# Mutational analysis of a minibinder against a single-stranded DNA-binding protein

The target was the SSB domain of single-stranded DNA-binding protein from Mycobacterium tuberculosis.

Target sequence: MAGDTTITIVGNLTADPELRFTPSGAAVANFTVASTPRIYDRQTGEWKDGEALFLRCNIWREAAENVAESLTRGARVIVSGRLKQRSFETREGEKRTVIEVEVDEIGPSL

Starting binder sequence: SSELEELLQQYEQMLAQYAQIARAFEQFIAQRRSSGEGSPEEIEAAEEQLRDIRAFEKERREFYEEKLRNA

This is the structural model for those sequences.
Amino acid sequence: MAGDTTITIVGNLTADPELRFTPSGAAVANFTVASTPRIYDRQTGEWKDGEALFLRCNIWREAAENVAESLTRGARVIVSGRLKQRSFETREGEKRTVIEVEVDEIGPSL
Amino acid sequence: SSELEELLQQYEQMLAQYAQIARAFEQFIAQRRSSGEGSPEEIEAAEEQLRDIRAFEKERREFYEEKLRNA
Repeated sequence: MAGDTTITIVGNLTADPELRFTPSGAAVANFTVASTPRIYDRQTGEWKDGEALFLRCNIWREAAENVAESLTRGARVIVSGRLKQRSFETREGEKRTVIEVEVDEIGPSL
Repeated sequence: SSELEELLQQYEQMLAQYAQIARAFEQFIAQRRSSGEGSPEEIEAAEEQLRDIRAFEKERREFYEEKLRNA
């Protein structure tokens, strides 16, 4: 579809999802997924977490409420969605633009 | 060993994920540039994120290739 760029990521929630409601009453949940590879350390013989790739995610409406109720920090998930621009203003008044994932589907990764 | 094979398989899957993420950001940027509808700020943000993703992907790929050479 024109204008839509899809992405799929597997990883872990960095914190509990943040549930919020718009003035119109629509629910949105914000969360970040960390894709952290496990690296085998031959010196110690143990698995270690490597450096993580972070992607911010937003999910809307009934799914947002379900995510906030059912998922917590550390939950491992598969996320499928679309890349979207989000602009906001910092507390210092600076405008920032980031590319986030608007989630279409999310589920536990087993 | 079977543990090493499983490790490499998991690592290959993770590297494929990072490459797919990078490709998604490339497509996002290309679409905005070709359409003329992307703002400079949107494209710049996506390009910055893509640079970080590519550096991460490269580091992981080099790590994997080194393990194969030393196996």

All structures were predicted, and every effect on binding was computed from the modelled interfaces rather than measured.

## 1. E3L and M14Y

The mutant combining E3L and M14Y had higher predicted affinity than the starting design and became the template. Neither original residue, both in binder helix 1, had held a steady contact with the target. L3 now lay against target Y40, while Y14 packed against target P37 and R38 and hydrogen-bonded to the R38 backbone. Both plausibly extended the interface, although this mutant did not separate their contributions.

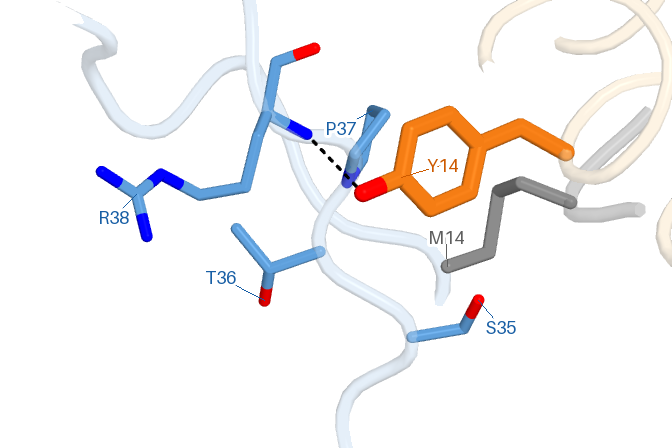
M14Y near target S35, T36, P37 and R38, with the old side chain in gray, the new one in orange and target residues in blue. Here and below, any dashes link polar atoms that lie close in one sampled model; the text follows the consensus of the predictions, so the two can differ.

## 2. L3D and A71Q

Together, L3D and A71Q were predicted to be harmful, and the template was kept. Binder L3 had rested on target Y40, whereas aspartate only grazed target W47, and a short, charged side chain probably suited this aromatic patch poorly. At the binder's C terminus, the backbone of A71 had hydrogen-bonded to target R42, but Q71 made no lasting contact. Either loss could have been responsible.

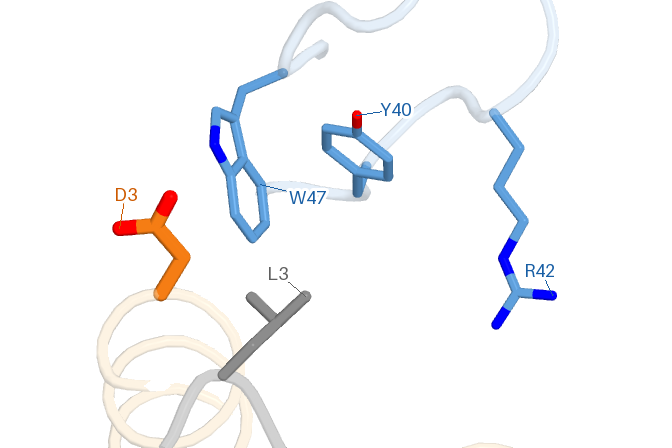
L3D beside target Y40, R42 and W47.

## 3. Y14Q and Q31S

Predicted affinity was lower with Y14Q and Q31S, so neither was retained. Binder Q14 reproduced the tyrosine's contacts with target P37 and R38, including the backbone hydrogen bond. Further along helix 1, Q31 had packed against target G3 and hydrogen-bonded to target T5, while the shorter serine scarcely reached G3. This suggested a cost at position 31, though removing the aromatic ring at 14 may also have mattered.

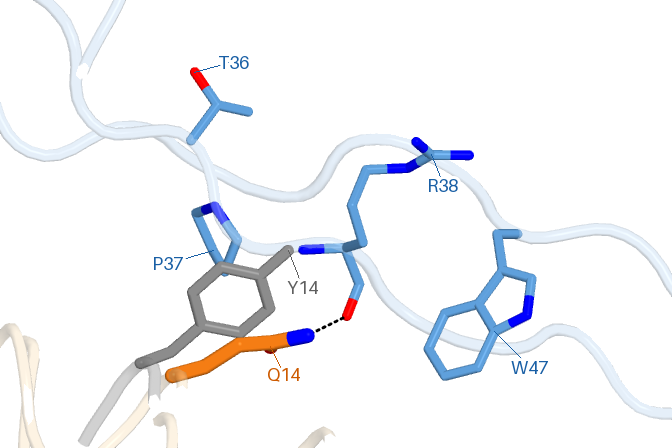
Y14Q with target T36, P37, R38 and W47.

## 4. Y11F

Y11F was predicted to be harmless but offered no advantage, and it was not adopted. In binder helix 1, Y11 had only brushed target R38, I39 and Y40. The more hydrophobic phenylalanine settled against target I39 and W47, but binder L3 lost target Y40, and binder L7 lost both Y40 and W47. Packing appeared to have been redistributed without net benefit.

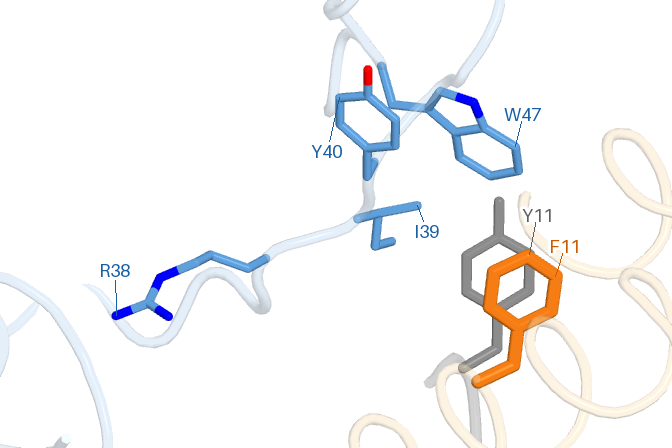
Y11F among target R38, I39, Y40 and W47.

## 5. Y18S and A71E

The Y18S and A71E mutant had far lower predicted affinity and was discarded. Y18, in the middle of binder helix 1, had packed against target L53 and hydrogen-bonded to both the backbone and side chain of target S35. Serine kept none of these contacts, presumably because its hydroxyl could not reach as far. Binder E71 replaced a backbone hydrogen bond to target R42 with a salt bridge. The missing tyrosine was the likelier cause, but was not tested alone.

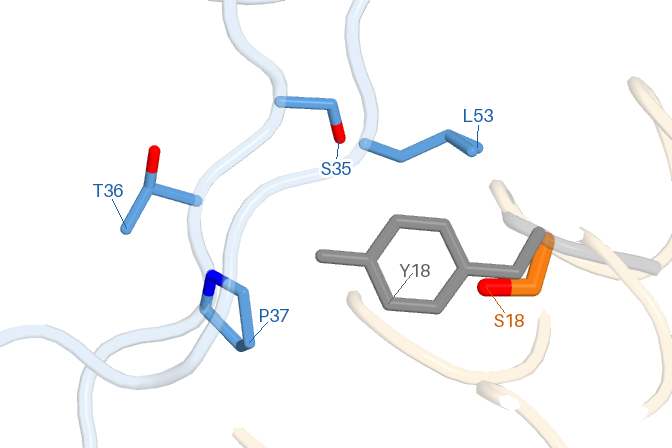
Y18S facing target S35, T36, P37 and L53.

## 6. Q27N

Q27N was expected to hurt binding, leaving the template unchanged. Q27 in binder helix 1 had packed against target T5, and asparagine, one methylene shorter, made only marginal contact. The neighbouring binder F28 also lost its packing with target K84 and Q85. Because the amide group was preserved, side-chain reach seemed to matter here.

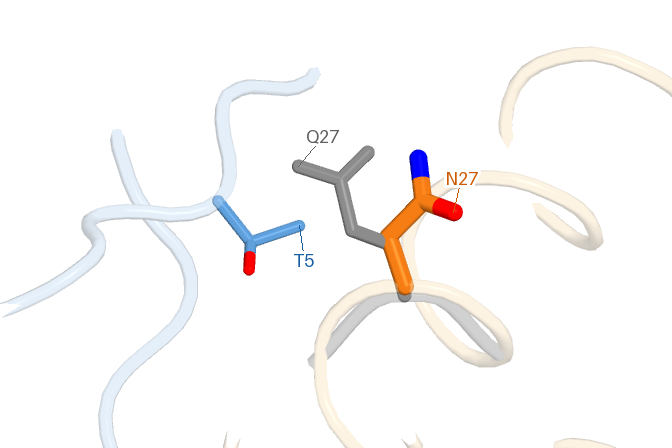
Q27N next to target T5.

## 7. I21M

With I21M, predicted affinity was much lower, and the mutation was rejected. I21 had projected from binder helix 1 into a hydrophobic patch formed by target strand residues I7, I9, L53 and L55. Methionine retained the isoleucines but lost both leucines. Hydrophobicity alone was apparently insufficient, with the branched isoleucine fitting this surface better than a flexible, linear chain.

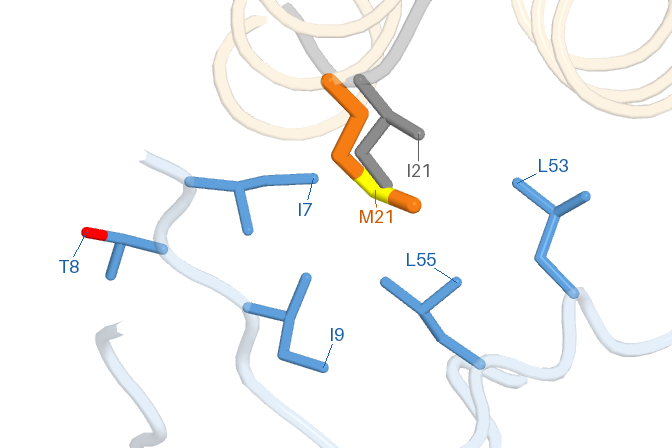
I21M with target I7, T8, I9, L53 and L55.

## 8. Y14F

The single mutation Y14F was predicted to be harmful, so tyrosine stayed. Lacking the hydroxyl, binder F14 formed no hydrogen bond to the backbone of target R38. It also lost the packing against that residue and only skimmed target P37. The hydrogen bond may therefore have helped hold the ring against the target.

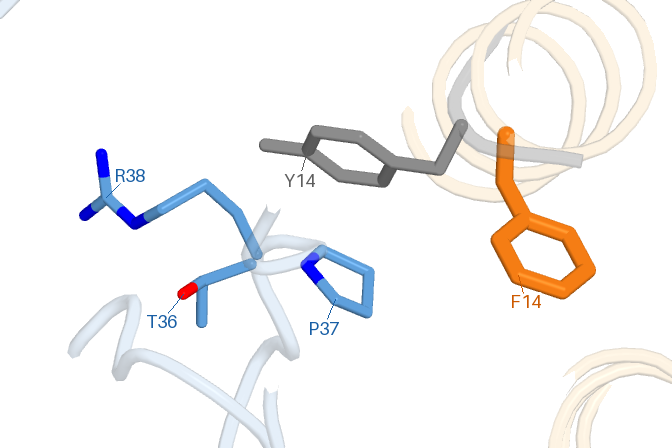
Y14F alongside target T36, P37 and R38.

## 9. Y11K and A46V

Y11K with A46V left predicted affinity about the same, and the template was retained. Binder K11 gave up the tyrosine's faint contacts with target R38, I39 and Y40. In binder helix 2, the larger V46 kept alanine's contact with target I99 and also reached target Q85, while binder I21 lost target I7. These changes may have been individually minor or may have cancelled out.

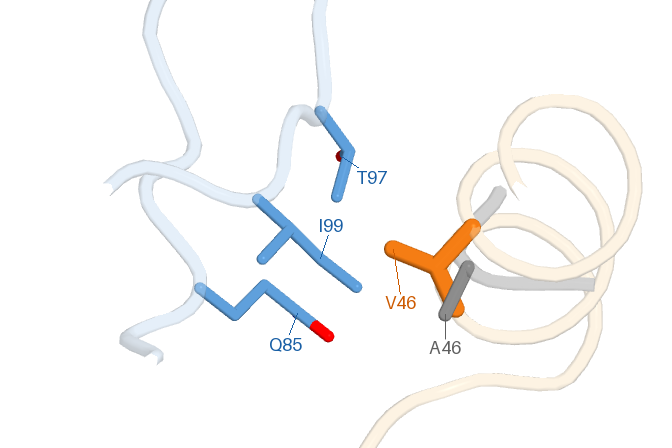
A46V near target Q85, T97 and I99.

## 10. A24W

A24W was expected to hurt binding severely and was dropped. The small A24 side chain in binder helix 1 had sat against target I7. With tryptophan there, the binder could not be placed reliably on the target, so its new contacts were uncertain. Most plausibly, the bulky indole did not fit where the helix closely approached the target strand.

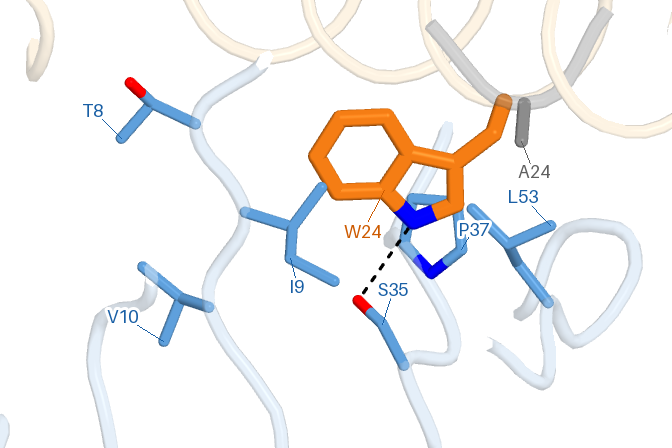
A24W, with the old binder overlaid on the new pose, near target T8, I9, V10, S35, P37 and L53.

## 11. G38S

G38S gave higher predicted affinity, and this mutant became the template. G38, in the loop between the binder helices, had made no steady contact, and serine only lightly touched target Q85. Nearby, binder E42 gained packing against the same residue, while binder Y14 switched its hydrogen bond from the backbone of target R38 to that of T36. Serine may have stiffened the loop, but the contacts did not clearly explain the gain.

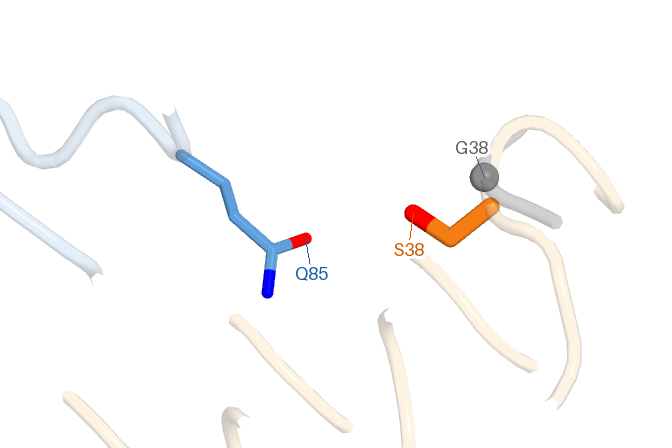
G38S beside target Q85.

## 12. A24N and Q27S

The pair A24N and Q27S was predicted to be very harmful and was not carried forward. Binder N24 still packed against target I7 and added a hydrogen bond to the target T6 backbone. Binder position 27 had only slight contact with target T5 before and after. However, binder Q17 lost target I9, and binder Q20 lost its hydrogen bond to the target T8 backbone. As with tryptophan, extra bulk at 24 may have disturbed the helix's fit, although Q27S could have contributed.

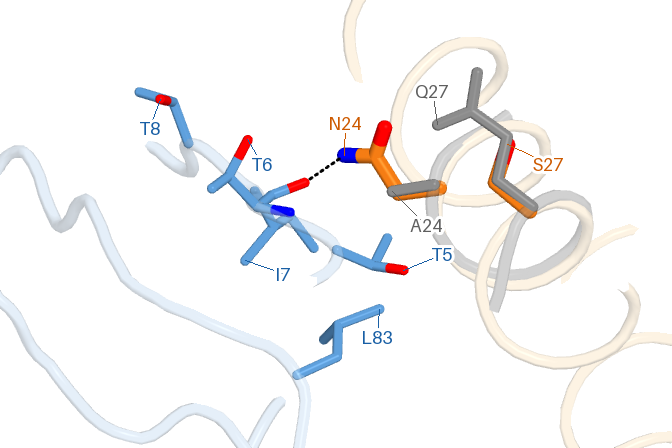
A24N and Q27S with target T5, T6, I7, T8 and L83.

## 13. K67Q

K67Q was predicted to be helpful and was incorporated into the template. Near the end of binder helix 2, K67 had lacked a stable contact, whereas glutamine hydrogen-bonded to the backbone of target Y40. Binder Y64 also gained a hydrogen bond to the target R38 backbone, and binder E6 engaged target W47. Removing a positive charge may have helped too, since K67 had lain near target R42 in the starting design.

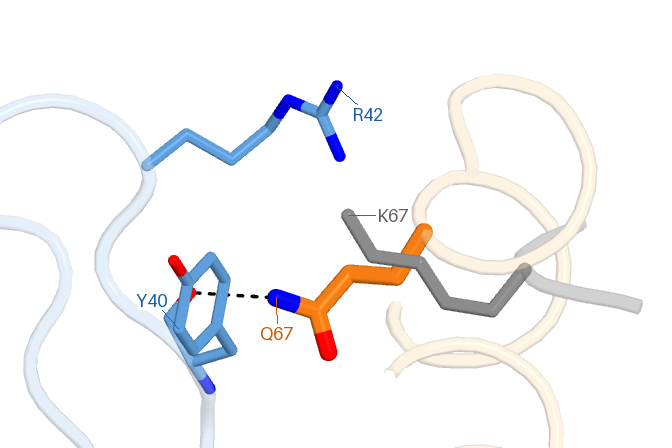
K67Q near target Y40 and R42.

## 14. Y14M

Restoring the original methionine through Y14M lowered predicted affinity, so the template stood. Binder Y14 had packed against target T36 and P37 and hydrogen-bonded to the T36 backbone, while methionine held no consistent contact. Binder L3 and L7 also lost target W47. This reversion isolated a contribution from tyrosine, probably reflecting its combination of a ring and a hydroxyl.

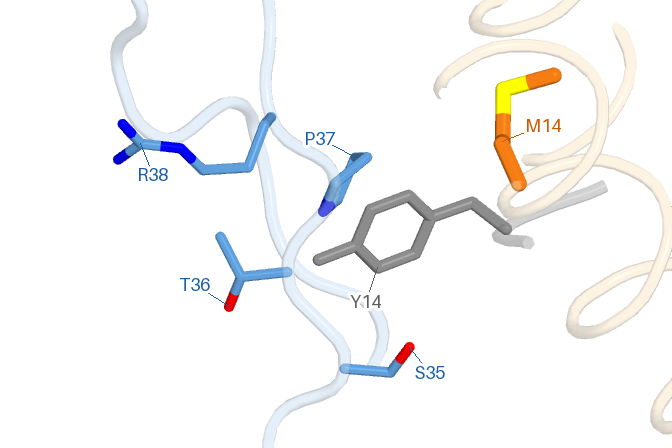
Y14M facing target S35, T36, P37 and R38.

## 15. E57A and R60Y

Predicted affinity was essentially unchanged by E57A and R60Y, and neither helix 2 mutation was kept. Binder position 57 had no steady target contact in either form. R60 had only grazed target P37 and E51, and the tyrosine packed against P37. Binder L7 and Y11 gained contacts with target Y40, but binder L3 and E6 lost target W47, which may have offset the gains.

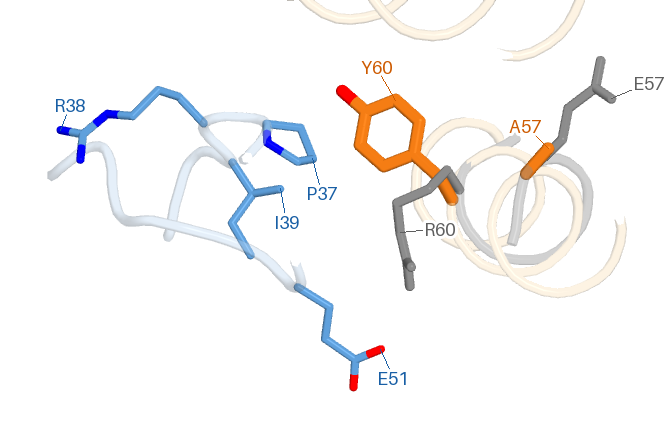
R60Y and E57A with target P37, R38, I39 and E51.

## 16. Q27Y and I53Y

Combining Q27Y and I53Y was expected to hurt binding, and the mutant was set aside. Binder Y27, like glutamine, hardly reached target T5. In binder helix 2, Y53 turned a slight contact with target L53 into packing and hydrogen-bonded to the target F54 backbone. Meanwhile, binder Y18 and Q31 lost their hydrogen bonds to the backbones of target S35 and G3, respectively. Accommodating one or both rings may have cost more than the new contacts supplied.

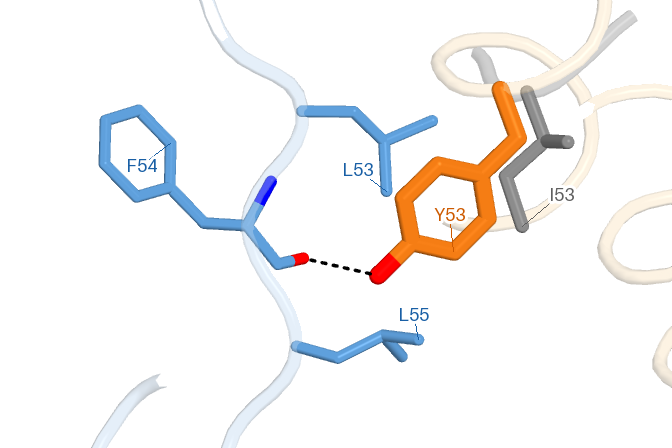
I53Y alongside target L53, F54 and L55.

## Final design and target preferences

The best design carried E3L, M14Y, G38S and K67Q. Its predicted affinity was far higher than that of the starting design, and its interface was modelled with confidence.

Final binder sequence: SSLLEELLQQYEQYLAQYAQIARAFEQFIAQRRSSGESSPEEIEAAEEQLRDIRAFEKERREFYEEQLRNA

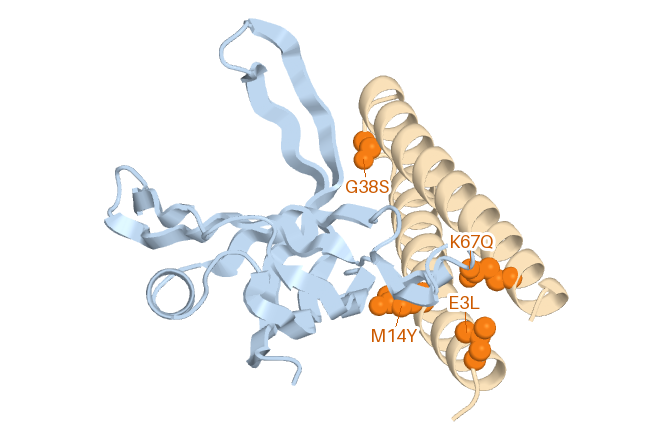
The whole final complex, with the target in pale blue, the binder in pale orange and side chains differing from the start as orange spheres.

The predictions favored a closely fitted hydrophobic core against the target strands. A branched isoleucine at binder position 21 spanned target I7, I9, L53 and L55, and a small alanine at 24 sat on target I7. Binder F25 and F28 covered target L83 and I99, and binder F56 met target L53, although these phenylalanines were never varied.

Around this core, the models favored side chains able to hydrogen-bond to the target backbone. Binder tyrosines 14 and 18 combined such bonds with packing, and binder Q67 reached target Y40. Binder Q17, Q20, Q31, Q49 and Y64 formed similar bonds. Glutamine was preferred to asparagine at binder position 27, and serine to glycine at 38. Binder L3 met the aromatic target residues Y40 and W47, though its contribution was never isolated.

The predictions disfavored enlarging binder position 24, substituting methionine at 21 and replacing tyrosine at 14 or, probably, 18. Extra packing at positions 11, 46, 53 and 60 brought no predicted benefit in the mutants examined, each of which also lost established contacts elsewhere.